Scientist: The target is the plasmid mobilization relaxosome protein MobC from Muribaculaceae: MKVCTAEKFDLLTKAGQAGLTPTEYIRQSVAHSVVKERMTPELAEFRRDVCGMKNNLNQTAHVANRDGYAFAAQMNRELCARLDNALKHFGL

The starting design is an 87-residue minibinder: MEKFIEAARELLNDGASIKAIVGAVDQALEEGDRKLALAMVAGFQGALAEMVANGIEEYSEEERRRRDERSEESKQKILARFRELVQ

Predicted structure:
């Protein structure tokens, strides 16, 4: 199966942005997966909880916007932004 | 989970503002207290989802302004309440 040009270009771009060869980028991605087993259970759980909560916040914000609930829509957007910042803060 | 939603509902009924809630979550995250931050997000997400699903009346512009004026007081109440719940 041929890898399309866009997928190959995307890999090269991501590796270049990280300052790595494509091989190093893949190796580091695999090591990240393996290191995930050394990550504390609490950090792994946090990442999962954040992802789930972001989905719920987005759904609630969508319904709130549709139905004209400005307070709820704004709150869900702000909480979602804080969860995104939390992922960056902990390197997740 | 139900305890966090109930607490958030009570705090919203007591006048919690968006500034207060966001500020409380920010402070918990700055302190590295992940359990506290998630508890508050879960509680307020759930309480607001109930508000929307049940068609509870939207806060007037005046009410939102009044809530914002008490944001620091409300923030401290939110933190205190959730700190007890997660211990």
């Amino acid at each position: 199966m041929k890898v399309c040009t866009a997928e190959k270009f995307d890999l090269l771009t991501k590796a270049g942005q990280a300052g790595l060869t494509p091989t190093e980028y893949i190796r580091q991605s695999v090591a990240h997966s393996v290191v995930k087993e050394r990550m504390t259970p609490e950090l792994a759980e946090f990442r999962r909880d954040v992802c789930g909560m972001k989905n719920n916040l987005n759904q609630t914000a969508h319904v709130a916007n549709r139905d004209g609930y400005a307070f709820a829509a704004q709150m869900n957007r702000e909480l979602c932004a804080r969860l995104d910042n939390a992922l960056k803060h902990f390197g997740l | 989970m139900e305890k966090f939603i109930e607490a958030a509902r009570e705090l919203l009924n007591d006048g919690a503002s968006i500034k207060a809630i966001v500020g409380a979550v920010d402070q918990a995250l700055e302190e590295g207290d992940r359990k506290l931050a998630l508890a508050m997000v879960a509680g307020f997400q759930g309480a607001l989802a109930e508000m929307v699903a049940n068609g509870i009346e939207e806060y007037s512009e005046e009410e939102r302004r009044r809530r914002d004026e008490r944001s620091e007081e409300s923030k401290q109440k939110i933190l205190a309440r959730f700190r007890e719940l997660v211990q």

Colleague: Every structure and binding outcome here is a prediction from a modelled interface, not a measurement.

Scientist: The first round is L38->Y in the binder's helix 3, where leucine rests against target F46, D49 and M53. Does it improve binding, or is it a liability?

Colleague: It's a predicted liability, so the starting design remains the current lead. Tyrosine meets the same three residues, and binder V25 gains contact with target R82. Those contacts don't explain the drop, though the rigid ring may fit less comfortably than leucine.

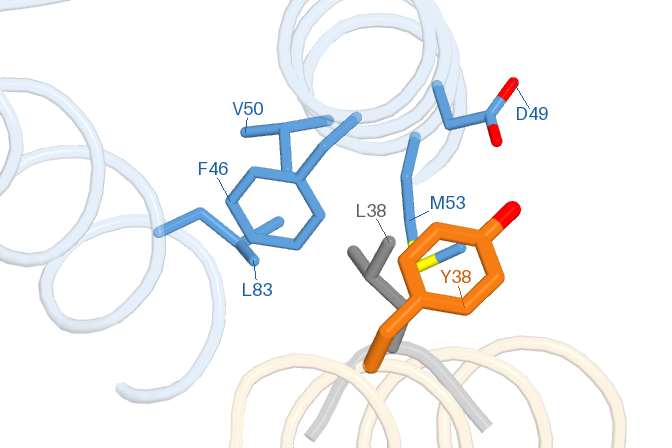
L38->Y near target F46, D49 and M53, with the old side chain gray, the new one orange and target residues blue. In every panel, a dashed line is a polar contact in that particular model; the discussion ignores those that don't recur across predictions.

Scientist: In helix 2, binder L29 touches target A86. Is L29->I likely to hurt the interaction?

Colleague: No, it's predicted to help, and I29 joins the current lead. It keeps A86 and reaches target H89, adding a backbone hydrogen bond there. Binder I18 and V25 also pick up target E78 and R82, respectively. Isoleucine branches closer to the backbone, which may seat this helix more snugly.

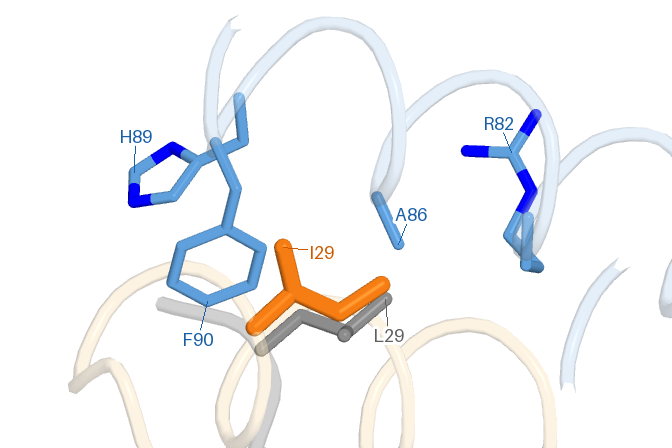
L29->I beside target R82, A86, H89 and F90.

Scientist: Binder I21, also in helix 2, lies against target M75. Compare I21->R with the current lead: which binds more tightly?

Colleague: The current lead, by a wide predicted margin. The variant has no reliable modelled placement, so its contacts are unknown. A long, charged side chain probably doesn't suit the nonpolar surroundings of M75.

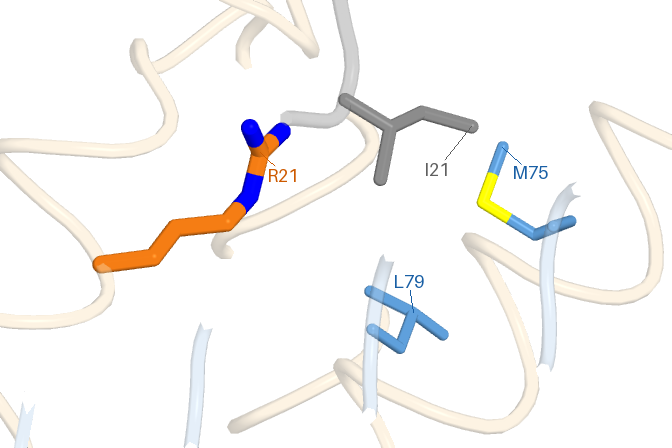
I21->R overlaid on the earlier design's pose, near target M75 and L79.

Scientist: I'm deciding whether to order Q45->R. In the current lead, this helix 3 glutamine touches target L57. Does the variant bind better or worse?

Colleague: Better; predicted binding improves, and R45 is carried forward with I29. Arginine keeps L57, adds target N56 and hydrogen-bonds to T60. Its long stem likely supplies packing while its tip reaches a polar partner. Elsewhere, binder V41 gains target L57 and binder E58 bonds to the backbone of target A72, while binder L38 loses target M53 and binder G55 loses its backbone bond to target Y69.

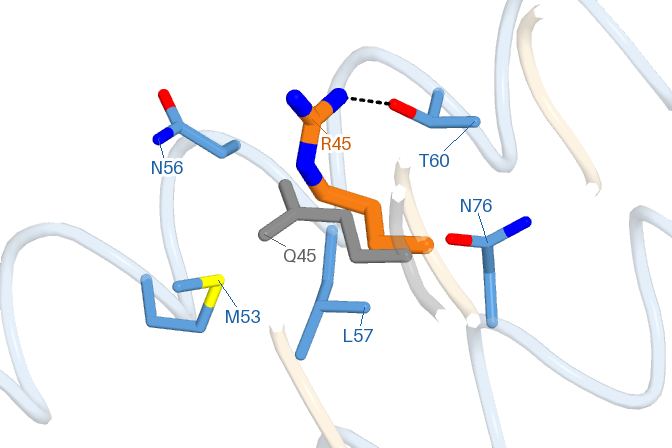
Q45->R among target M53, N56, L57, T60 and N76.

Scientist: Binder D26 in helix 2 forms a salt bridge with target R82. Would swapping the current lead for D26->Y improve our hit?

Colleague: No, it's a large predicted setback, and no trustworthy bound arrangement emerges. Tyrosine can't supply the negative charge that pairs with R82, and its bulk may add to the problem.

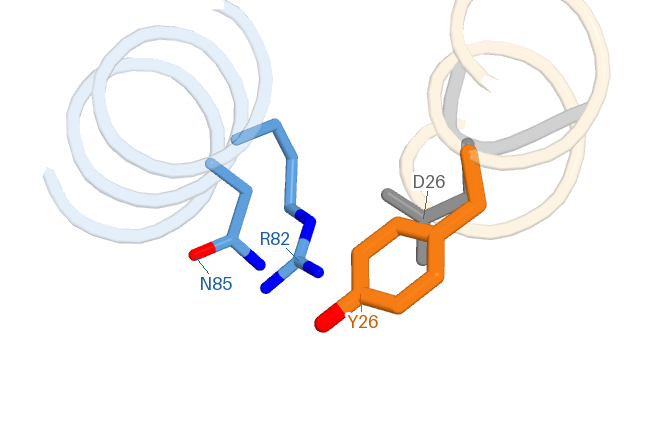
D26->Y overlaid on the earlier design's pose, near target R82 and N85.

Scientist: Back in helix 3, binder L38 now touches target F46 and D49. Does L38->H improve binding, or is it a liability?

Colleague: It's a serious liability in the prediction. Histidine touches target M53 but gives up F46 and D49. Binder V41 also loses target L57, and binder E58 its bond to target A72. Taken with the tyrosine result, this suggests the site prefers an aliphatic side chain to a ring bearing polar atoms.

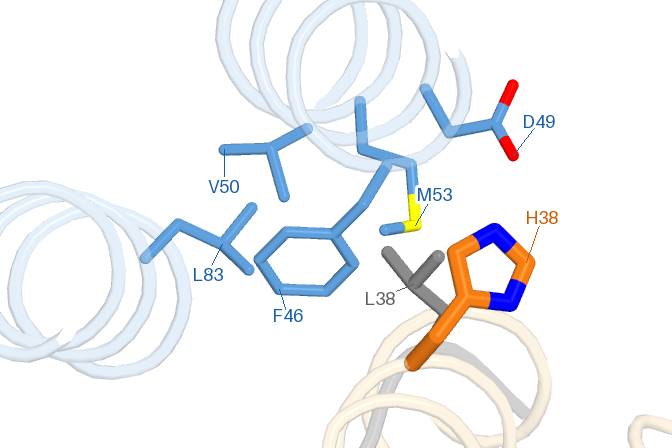
L38->H near target F46, D49, V50 and M53.

Scientist: Binder R45 in helix 3 lies along target N56 and L57 and hydrogen-bonds to T60. Is R45->M likely to hurt the interaction?

Colleague: Yes, it's expected to hurt badly, and the binder can't be placed with confidence. Methionine is long but lacks arginine's charge and hydrogen-bond donors, so length alone seems insufficient here.

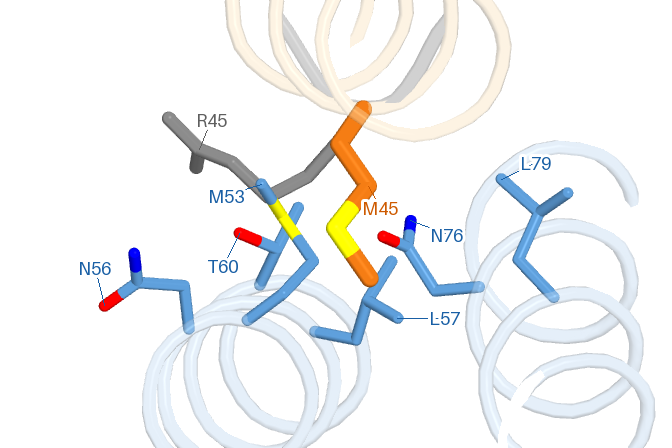
R45->M overlaid on the earlier design's pose, near target N56, L57 and T60.

Scientist: Binder G32, in the loop between helices 2 and 3, only grazes target F90. Which binds more tightly, G32->L or the current lead?

Colleague: The current lead does, according to the prediction. Leucine makes fuller contact with F90, so the contacts don't account for the loss. The loop may need a backbone shape that glycine adopts more easily.

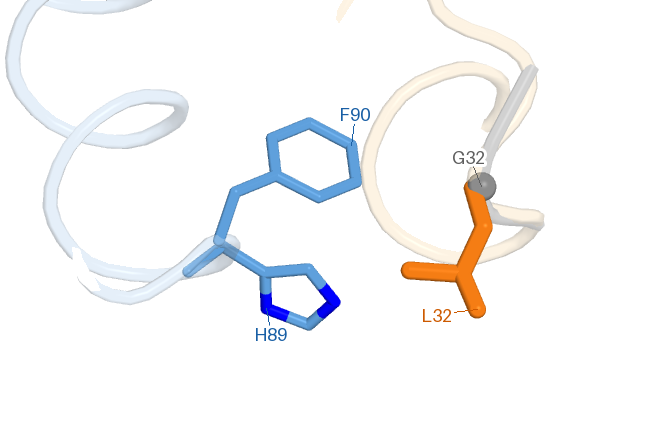
G32->L beside target H89 and F90.

Scientist: I'm considering ordering R45->S, which replaces the helix 3 arginine that engages target N56, L57 and T60. Does it bind better or worse than the current lead?

Colleague: Worse; predicted binding drops. Serine only brushes target L57, N76 and L79, with no bond to T60. Binder L38 regains target M53, but binder V41 loses L57. Serine is polar, yet probably too short to stand in for arginine.

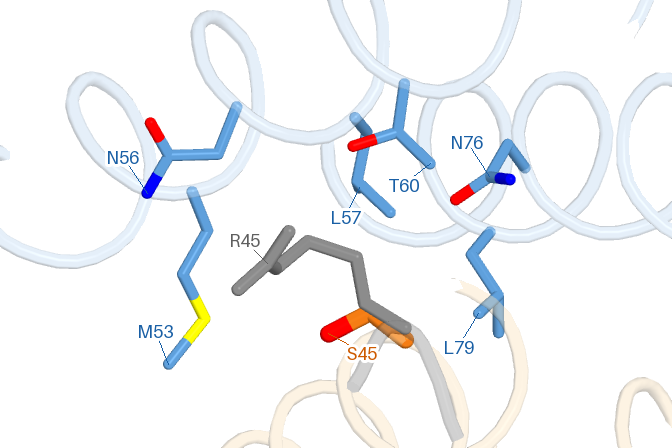
R45->S among target N56, L57, T60, N76 and L79.

Scientist: Further along helix 3, binder L48 sits against target F71, A72 and M75. Would moving to L48->T improve our hit?

Colleague: Yes, it's a predicted improvement, and T48 joins I29 and R45 in the current lead. Threonine gives up F71, keeps A72 and M75, and hydrogen-bonds to target N76. Its methyl group and hydroxyl likely suit a patch that mixes nonpolar surface with a polar amide.

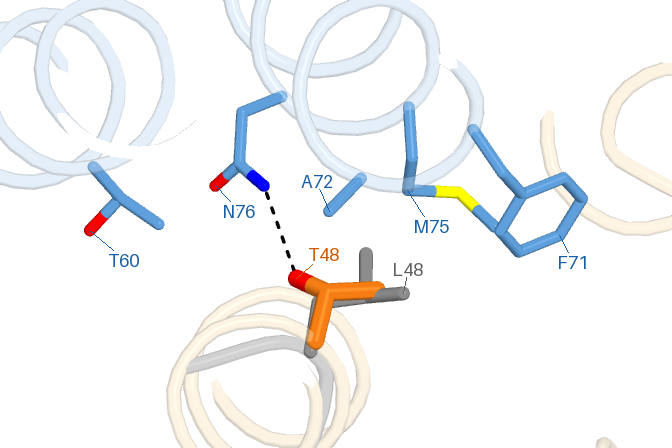
L48->T near target F71, A72, M75 and N76.

Scientist: R45->A trims the binder's helix 3 arginine, with its contacts to target N56, L57 and T60, to a methyl group. Does that improve binding, or is it a liability?

Colleague: It's a liability for computed binding. Alanine retains only L57. As with serine, binder L38 gains target M53 while binder V41 loses L57. The variants tried here together suggest that the position needs both reach and a hydrogen-bonding tip.

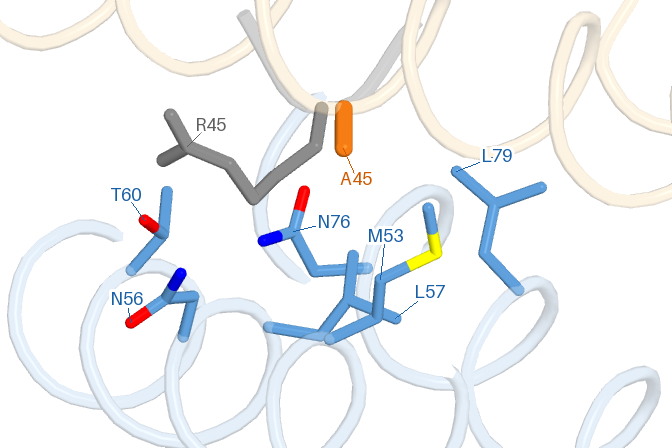
R45->A near target M53, N56, L57 and T60.

Scientist: Binder Y59, in the loop before helix 4, leans on target F71. Is Y59->P likely to hurt the interaction?

Colleague: No, the predicted interaction stays about the same, and the current lead keeps Y59. Proline still touches F71, although binder E58 loses its packing against target A70. A smaller nonpolar ring may be enough here.

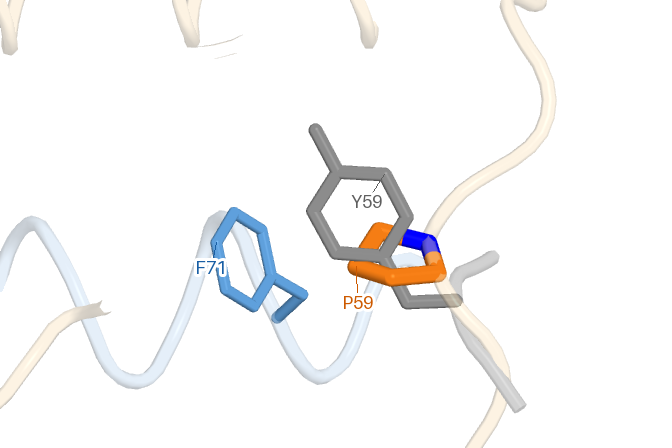
Y59->P beside target F71.

Scientist: Binder I18 in helix 2 contacts target F71, Q74, M75 and E78. Compare I18->V with the current lead: which binds more tightly?

Colleague: Neither; they look equivalent in the prediction, so I18 stays. Valine reaches the same residues, suggesting that isoleucine's extra carbon contributes little.

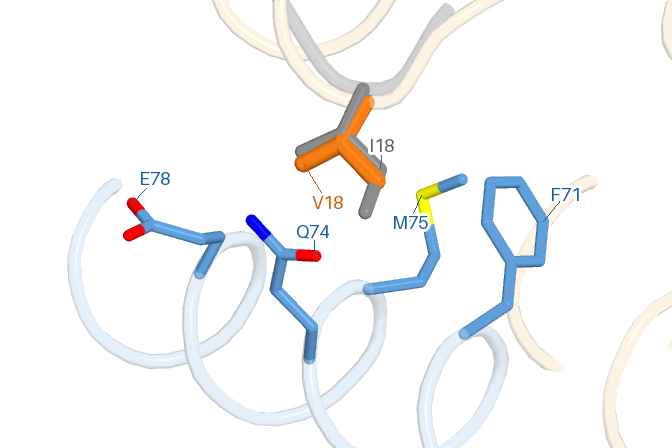
I18->V among target F71, Q74, M75 and E78.

Scientist: Another candidate to order is I21->V, shortening the helix 2 residue that meets target M75. Does it bind better or worse?

Colleague: Neither, predicted binding is about the same, and I21 stays. Valine holds M75, which binder F44 now touches too. Unlike arginine, valine preserves the site's nonpolar character, which is probably why it's tolerated.

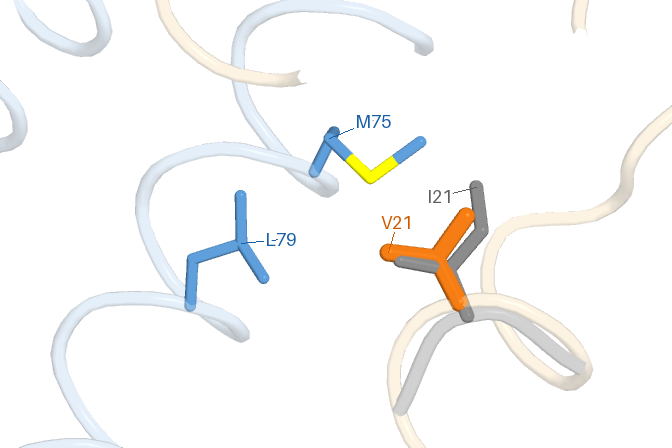
I21->V near target M75 and L79.

Scientist: Binder V41 in helix 3 sits among target M53, L57, L79 and L83. Would swapping the current lead for V41->L improve our hit?

Colleague: No, it's a major predicted setback. Leucine loses L57 while keeping the others, and the hydrogen bonds from binder R45 and T48 to target T60 and N76 disappear. Binder D26 gains a hydrogen bond to target N85, and binder F44 touches target L79, but these don't compensate. The larger side chain may push helix 3 out of position.

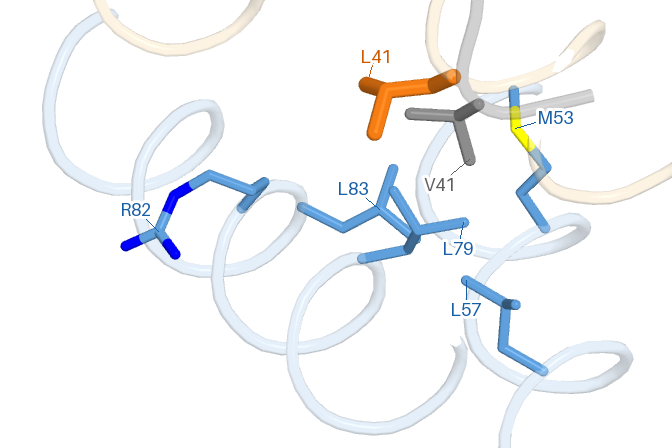
V41->L among target M53, L57, L79 and L83.

Scientist: I18->L moves the branch point of the helix 2 residue touching target F71, Q74, M75 and E78. Does it improve binding, or is it a liability?

Colleague: Neither; it's predicted to be neutral, and the current lead stands. Leucine lets go of F71 but keeps the rest, and binder E58 no longer packs against target A70. This position seems to accept several aliphatic shapes.

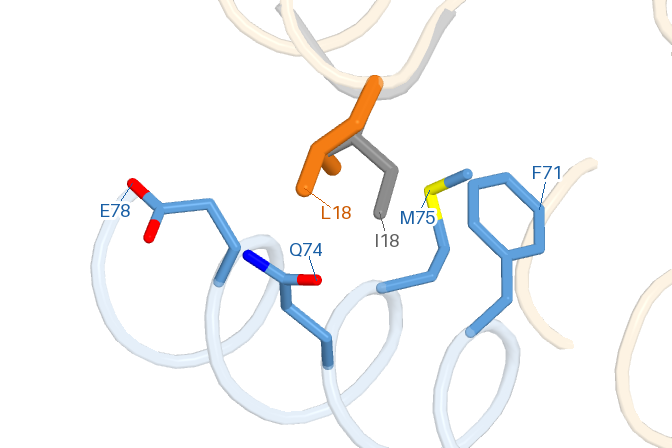
I18->L near target F71, Q74, M75 and E78.

Scientist: Binder G55, in the loop after helix 3, makes only glancing contact with target Y69. Is G55->F likely to hurt the interaction?

Colleague: Yes, it's predicted to hurt severely, leaving no dependable model of the complex. Phenylalanine may crowd Y69 or disturb a turn that relies on glycine's flexibility.

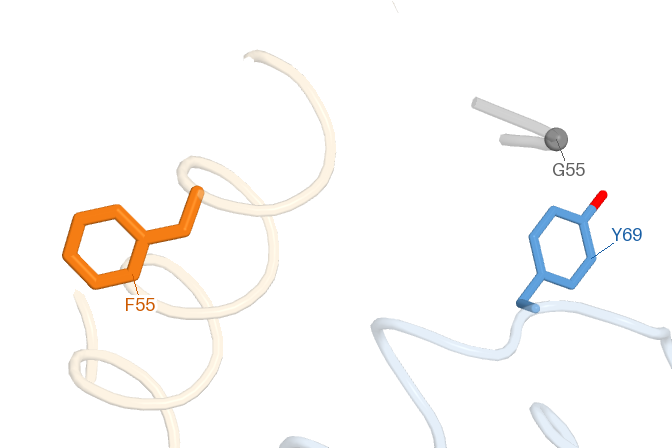
G55->F overlaid on the earlier design's pose, beside target Y69.

Scientist: Binder R64 in helix 4 rests on target F71 and hydrogen-bonds to Q74. Which binds more tightly, R64->V or the current lead?

Colleague: Neither; their computed binding looks equivalent, so R64 stays. Valine loses the hydrogen bond and hardly reaches F71, which suggests those contacts add little.

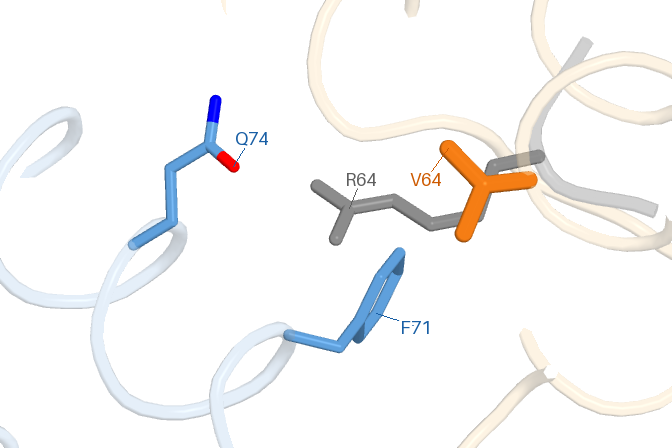
R64->V near target F71 and Q74.

Scientist: Which design ranks best overall?

Colleague: The one carrying L29->I, Q45->R and L48->T. Its predicted binding is far better than the starting design's, and its interface is modelled with confidence.

Its sequence is: MEKFIEAARELLNDGASIKAIVGAVDQAIEEGDRKLALAMVAGFRGATAEMVANGIEEYSEEERRRRDERSEESKQKILARFRELVQ

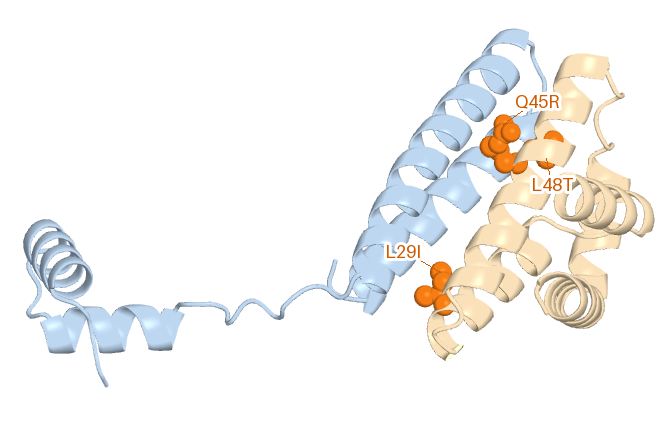
The final complex, with the target pale blue, the binder pale orange and the changed side chains I29, R45 and T48 as orange spheres.

Scientist: What does this target want from a binder?

Colleague: The predictions favor close aliphatic packing from helices 2 and 3, supported by well-placed polar groups. On helix 3, that means leucine at 38 against target F46 and D49, and a compact valine at 41 among target M53, L57, L79 and L83. It also means arginine at 45 reaching target T60, and threonine at 48 bonding to target N76. On helix 2, they favor isoleucine or valine at 21 against target M75, aspartate at 26 paired with target R82, and isoleucine at 29 beside target A86 and H89.

They leave more freedom at binder positions 18, 59 and 64, around target F71, where the changes tried are neutral. They disfavor arginine at 21, tyrosine in place of the acid at 26, polar rings at 38, extra bulk at 41, short or uncharged side chains at 45, and large nonpolar replacements for the loop glycines at 32 and 55.